The target is a YozE family protein from an unclassified Sphingomonas.

Target sequence: MTMFSATDDRYLKTEQPFGRWLIGQVAREDAIGALARSAKADSKFPKDGDFEAISRRLNDLQAEGEMHVALEDAEGAWLSS

Starting nanobody, numbered sequentially along the chain: QVKLQESGGGLVQPGESLTLSCAVSVRDFEIAFFGWYRQAPGKQREMVASITRTGFIIYLDSVKGRFTVSRDNTKNTVKLQMNSLKPEDTAIYYCNAIGRERGELENYWGQGTQVTVSS

Every structure and binding outcome here comes from prediction, and none has been measured.

Q: The first round tries A32->P in the binder's CDR1. What happens?

A: Predicted affinity rises, and this design becomes the incumbent, the one to beat. Proline rests against target V69 just as alanine does, while binder L105 in CDR3 gains contacts with target E66 and V69. Proline restricts the backbone, so it may steady CDR1 in a shape that lets the neighboring loop settle too.

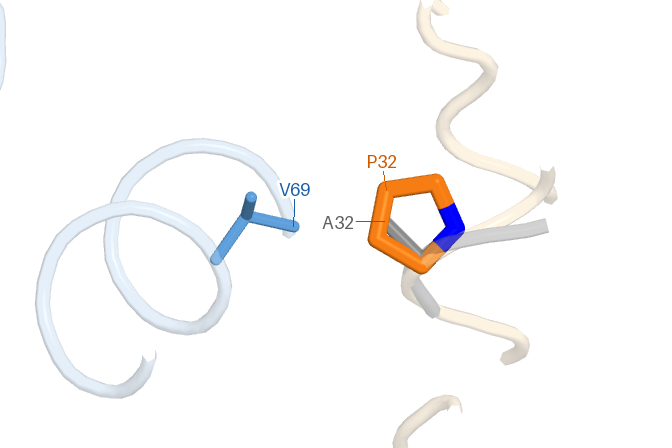
A32->P beside target V69, with the old side chain in gray, the new one in orange and the target in blue. These views use one predicted model apiece and draw its polar contacts as dashes; only those that persist from model to model count as bonds in the text.

Q: How does L105->F in CDR3 fare?

A: It is expected to hurt, so leucine stays. Phenylalanine keeps the leucine's contacts with target E66 and V69 and also reaches target A31. The rigid ring may fit this spot less comfortably, although the contacts alone do not explain the loss.

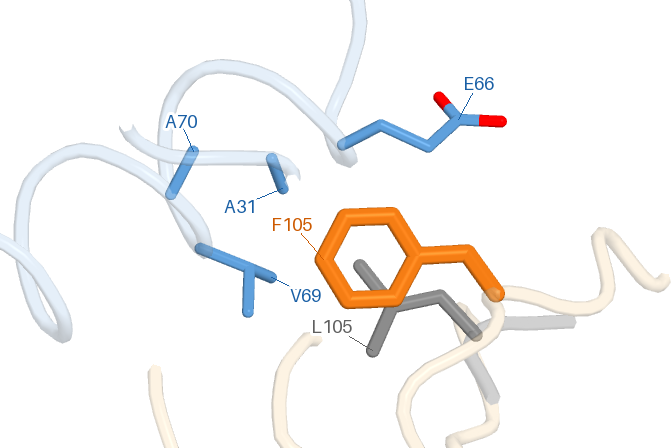
L105->F with target A31, E66, V69 and A70.

Q: What does T52->L do in CDR2?

A: The design is predicted to bind more tightly and takes over as the incumbent. Threonine touches target E72 and forms a hydrogen bond with it. Leucine gives up that bond but still lies against E72, and it extends to target F51. Covering an aromatic ring with a nonpolar side chain is plausibly worth more than a hydrogen bond that water could also supply.

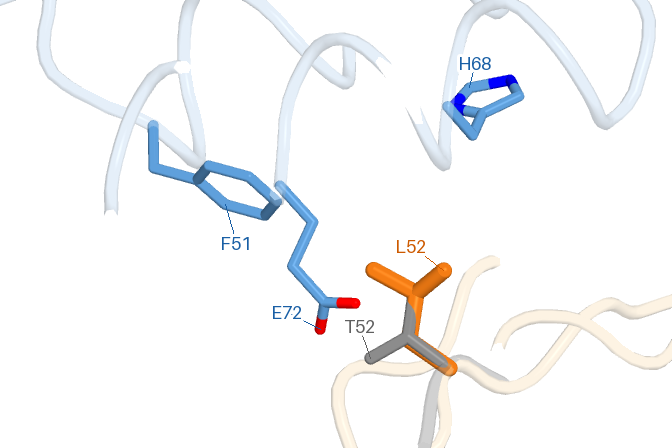
T52->L with target F51, H68 and E72.

Q: What comes of I58->N, also in CDR2?

A: This substitution is expected to help and is carried forward. Isoleucine simply leans on target N59. Asparagine keeps that contact and adds a hydrogen bond to target S55, while the backbone of binder Y59 gains one to target N59. This stretch of the target helix is polar, and an amide seems to suit it better than a hydrocarbon does.

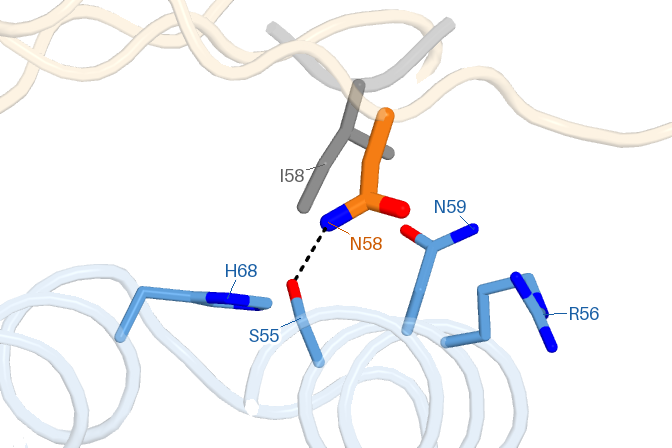
I58->N with target S55, R56, N59 and H68.

Q: What is the effect of L105->T in CDR3?

A: Predicted affinity is about the same, and the incumbent stands. Where leucine lies against target E66 and V69, the shorter threonine only grazes V69. Binder M47 picks up a contact with target E64, which may make up the difference.

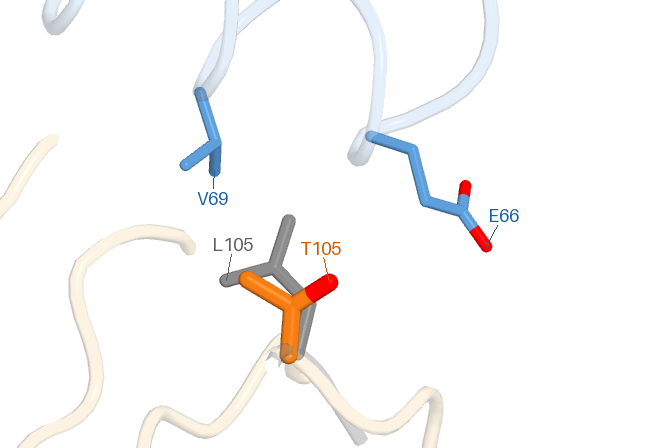
L105->T with target E66 and V69.

Q: How does the design respond to N107->G in CDR3?

A: It is expected to bind about as well as before, so N107 is retained. Asparagine forms a hydrogen bond with target E66, whereas glycine has no side chain and hardly reaches it. That bond apparently contributes little.

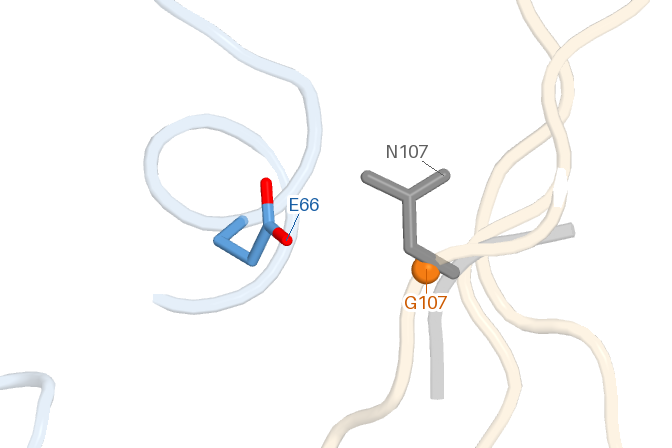
N107->G with target E66.

Q: This round tries I98->L in CDR3. What is the result?

A: Predicted binding holds level, and the substitution is not adopted. Isoleucine covers target G65, E66 and V69, and leucine keeps only the first two. Meanwhile the binder's framework engages target E64, with a hydrogen bond from Y37, a salt bridge from R45 and a contact from M47. These gains may offset the loss at V69, or both may be minor.

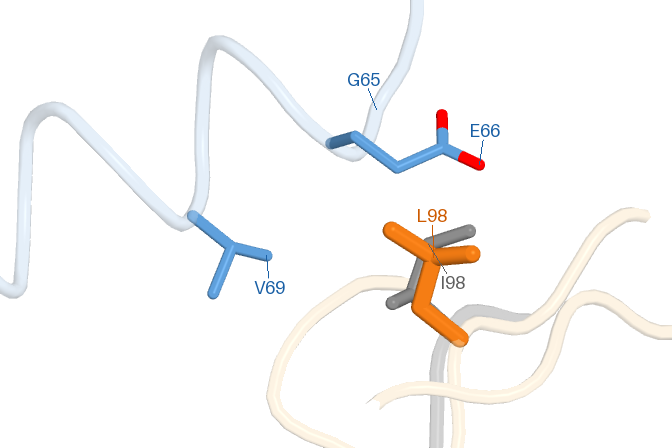
I98->L with target G65, E66 and V69.

Q: What follows from Y59->F in CDR2?

A: It is expected neither to help nor to hurt, and tyrosine stays. Both residues form a hydrogen bond to target N59 through the backbone, which is probably why the tyrosine hydroxyl is not missed.

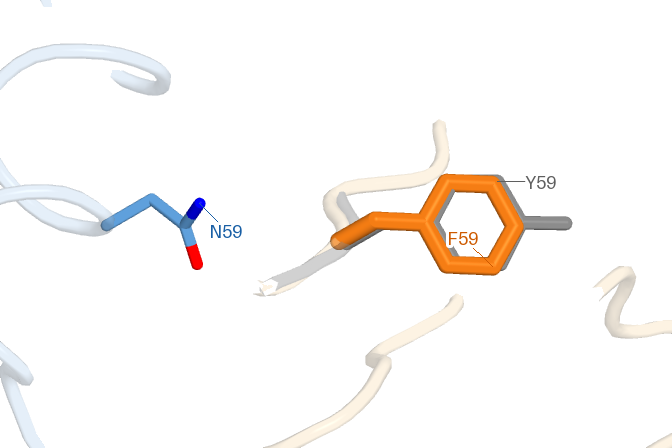
Binder Y59->F with target N59.

Q: How does T54->D in CDR2 compare with the incumbent?

A: The two are about even in predicted affinity, so T54 remains. Threonine forms a hydrogen bond with target E72, while aspartate puts a negative charge beside that same acidic residue. This looks unfavorable, and the contacts do not explain why it is tolerated.

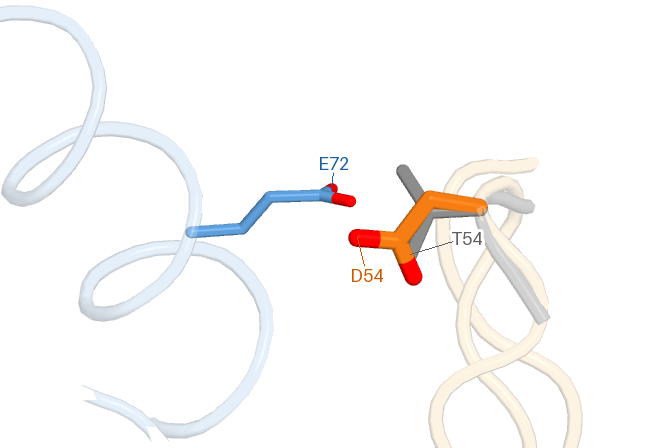
T54->D with target E72.

Q: What about Y59->N in the binder's CDR2?

A: Predicted affinity scarcely moves, and the incumbent is kept. The backbone hydrogen bond to target N59 survives the loss of the whole aromatic ring, again suggesting that the side chain matters little here. Binder T54 loses its hydrogen bond to target E72 at no evident cost.

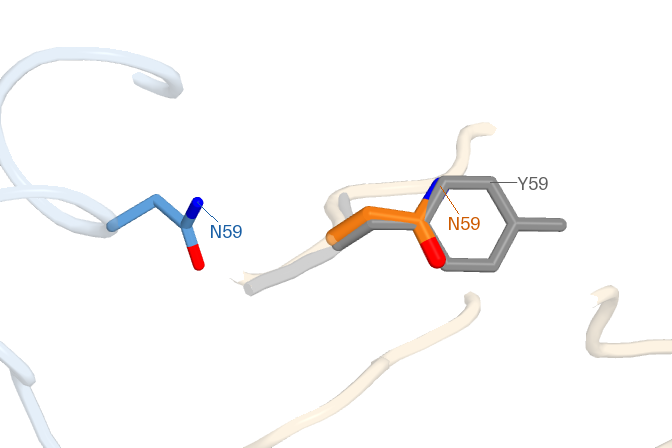
Binder Y59->N with target N59.

Q: What happens with F56->S in CDR2?

A: The design is predicted to bind about equally well, and phenylalanine stays. Its ring spans target F51, E52 and S55, whereas serine touches only F51. Binder L52 gains a contact with target V69, and binder T54 gains one with target E72, so small adjustments nearby may compensate.

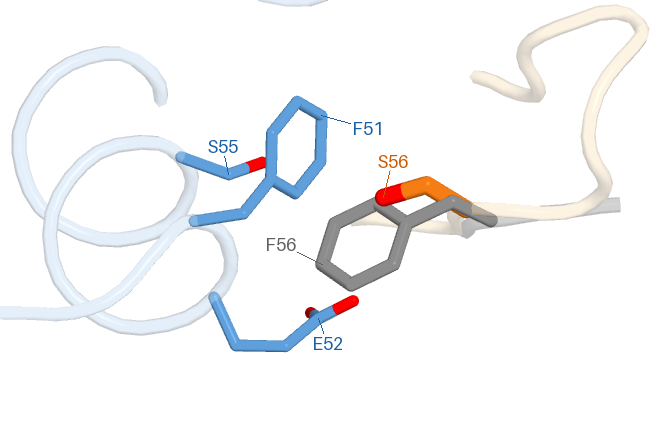
F56->S with target F51, E52 and S55.

Q: Where does I98->Y in CDR3 leave the design?

A: It is roughly where it was in predicted affinity, so I98 is retained. Tyrosine covers target G65, E66 and V69 as isoleucine does, and binder R45 gains a salt bridge to target E64. However, binder F33 loses touch with target V69, binder L105 with target E66, and binder R100 gives up its salt bridge to target D73. The larger ring appears to rearrange the interface without improving it.

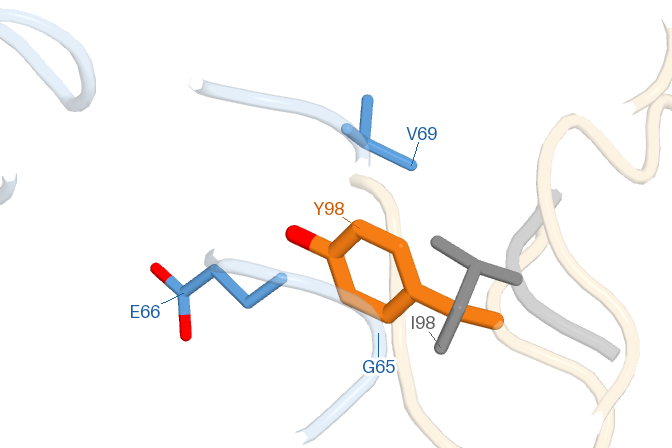
I98->Y with target G65, E66 and V69.

Q: This round tries N58->S in CDR2. How does it fare?

A: Predicted affinity falls, and asparagine stays. Serine forms a hydrogen bond with target N59, but the asparagine's bond to target S55 is gone, as is the backbone bond from binder Y59 to target N59. The shorter side chain may be unable to hold that arrangement together, and a new contact between binder T54 and target E72 does not make up for it.

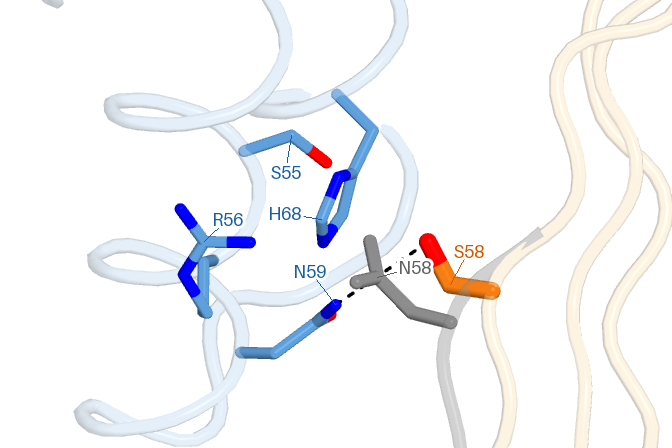
N58->S with target S55, R56, N59 and H68.

Q: What does F56->R do in the binder's CDR2?

A: It makes no clear difference to predicted binding and is set aside. Arginine keeps the contact with target F51 and trades the ring's packing against target E52 and S55 for salt bridges to target E52 and E75. Binder T54 also comes to rest on target E72. Surface salt bridges often yield little because both charges must shed water, and the similar result with serine suggests an undemanding position.

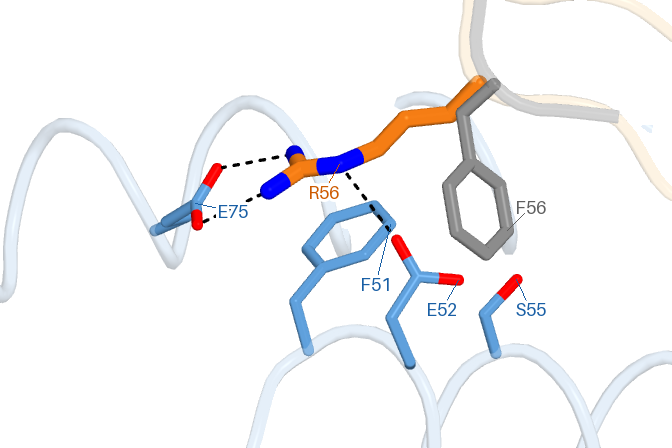
Binder F56->R with target F51, E52, S55 and E75.

Q: What is the effect of N107->S in CDR3?

A: Expected binding is essentially unchanged, and the incumbent stands. Serine only brushes target E66, without the asparagine's hydrogen bond. As with glycine, that bond seems dispensable.

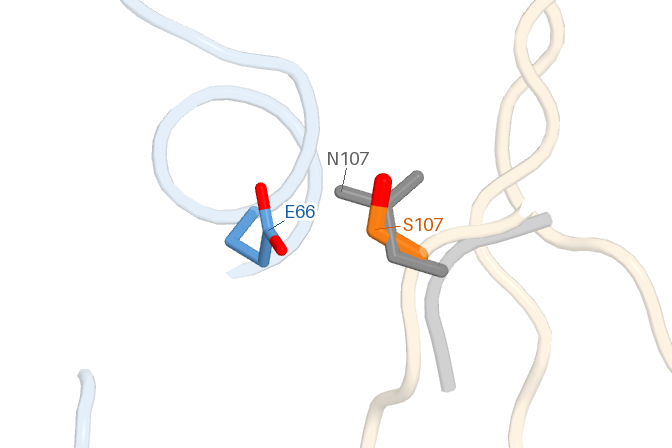
N107->S with target E66.

Q: How does the design respond to N58->D in CDR2?

A: It is predicted to bind more weakly, so N58 is kept. Aspartate preserves the hydrogen bond to target S55 and the contact with target N59, and it adds a hydrogen bond to the latter. Binder T54 also gains a contact with target E72. Yet the backbone bond from binder Y59 to target N59 disappears, as it does with serine. That shared loss is a plausible cause of both results, perhaps because each new side chain competes with the backbone for the same partner.

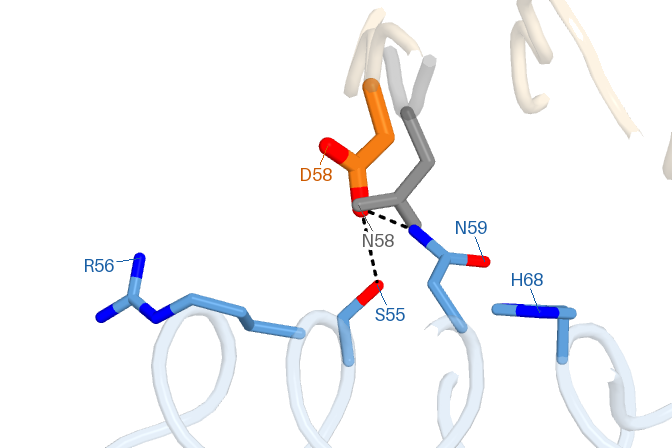
N58->D with target S55, R56, N59 and H68.

Q: What comes of L52->I in CDR2?

A: Predicted affinity stays about level, and leucine remains. In the incumbent, leucine touches target F51, H68 and E72, while isoleucine reaches only F51. Binder F33 also loses its contact with target V69, and binder T54 its hydrogen bond to target E72. Both isomers reach F51 and the original threonine does not, which points to that contact as the useful one.

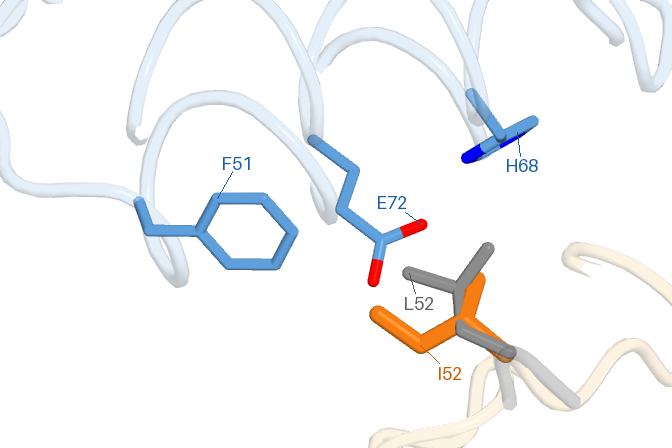
L52->I with target F51, H68 and E72.

Q: What happens with F33->T in CDR1?

A: Predicted affinity falls sharply, and the substitution is rejected. Phenylalanine lies across target G65, H68 and V69. With threonine, the binder cannot be placed reliably on the target, so there are no new contacts to compare. Glycine leaves an open patch on a helix, and a broad ring probably fills the one at G65 in a way that a small, branched side chain cannot.

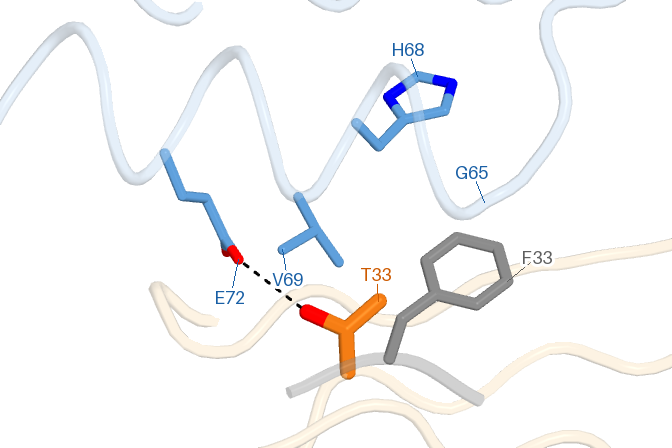
F33->T with target G65, H68, V69 and E72.

The best design overall carries A32->P/T52->L/I58->N. It is predicted to bind far more tightly than the starting nanobody, and its interface is modelled with confidence.

Final sequence: QVKLQESGGGLVQPGESLTLSCAVSVRDFEIPFFGWYRQAPGKQREMVASILRTGFINYLDSVKGRFTVSRDNTKNTVKLQMNSLKPEDTAIYYCNAIGRERGELENYWGQGTQVTVSS

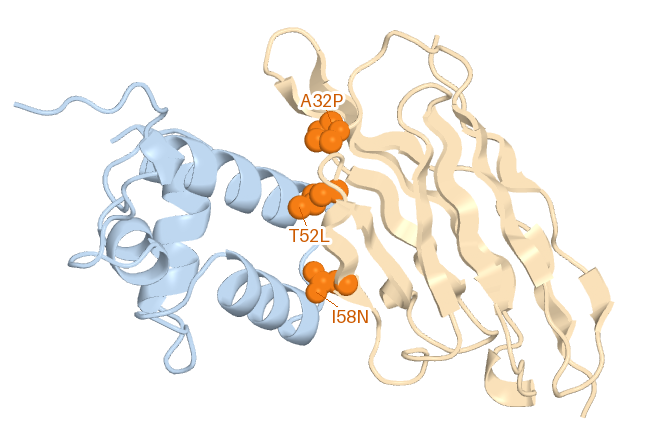
The whole final complex, with the target in pale blue, the binder in pale orange and the side chains that differ from the start as orange spheres.

Against this target, the predictions favor a binder that covers the helical surface around target F51, G65, H68 and V69 with nonpolar side chains. That means keeping the aromatic ring at binder position 33, placing leucine or isoleucine at 52 to reach target F51, and using proline at 32 beside target V69. At the polar patch formed by target S55 and N59, they favor asparagine at binder position 58, the only residue tried there that both bonds to S55 and comes with the backbone hydrogen bond from binder position 59.

Binder positions 54, 56, 59, 98 and 107 tolerate the substitutions tried, taken one at a time, and added salt bridges to the target's acidic residues bring no net predicted gain. Binder position 105 accepts leucine or threonine. The choices expected to hurt are phenylalanine at 105, serine or aspartate at 58 and, most of all, trading the ring at 33 for threonine.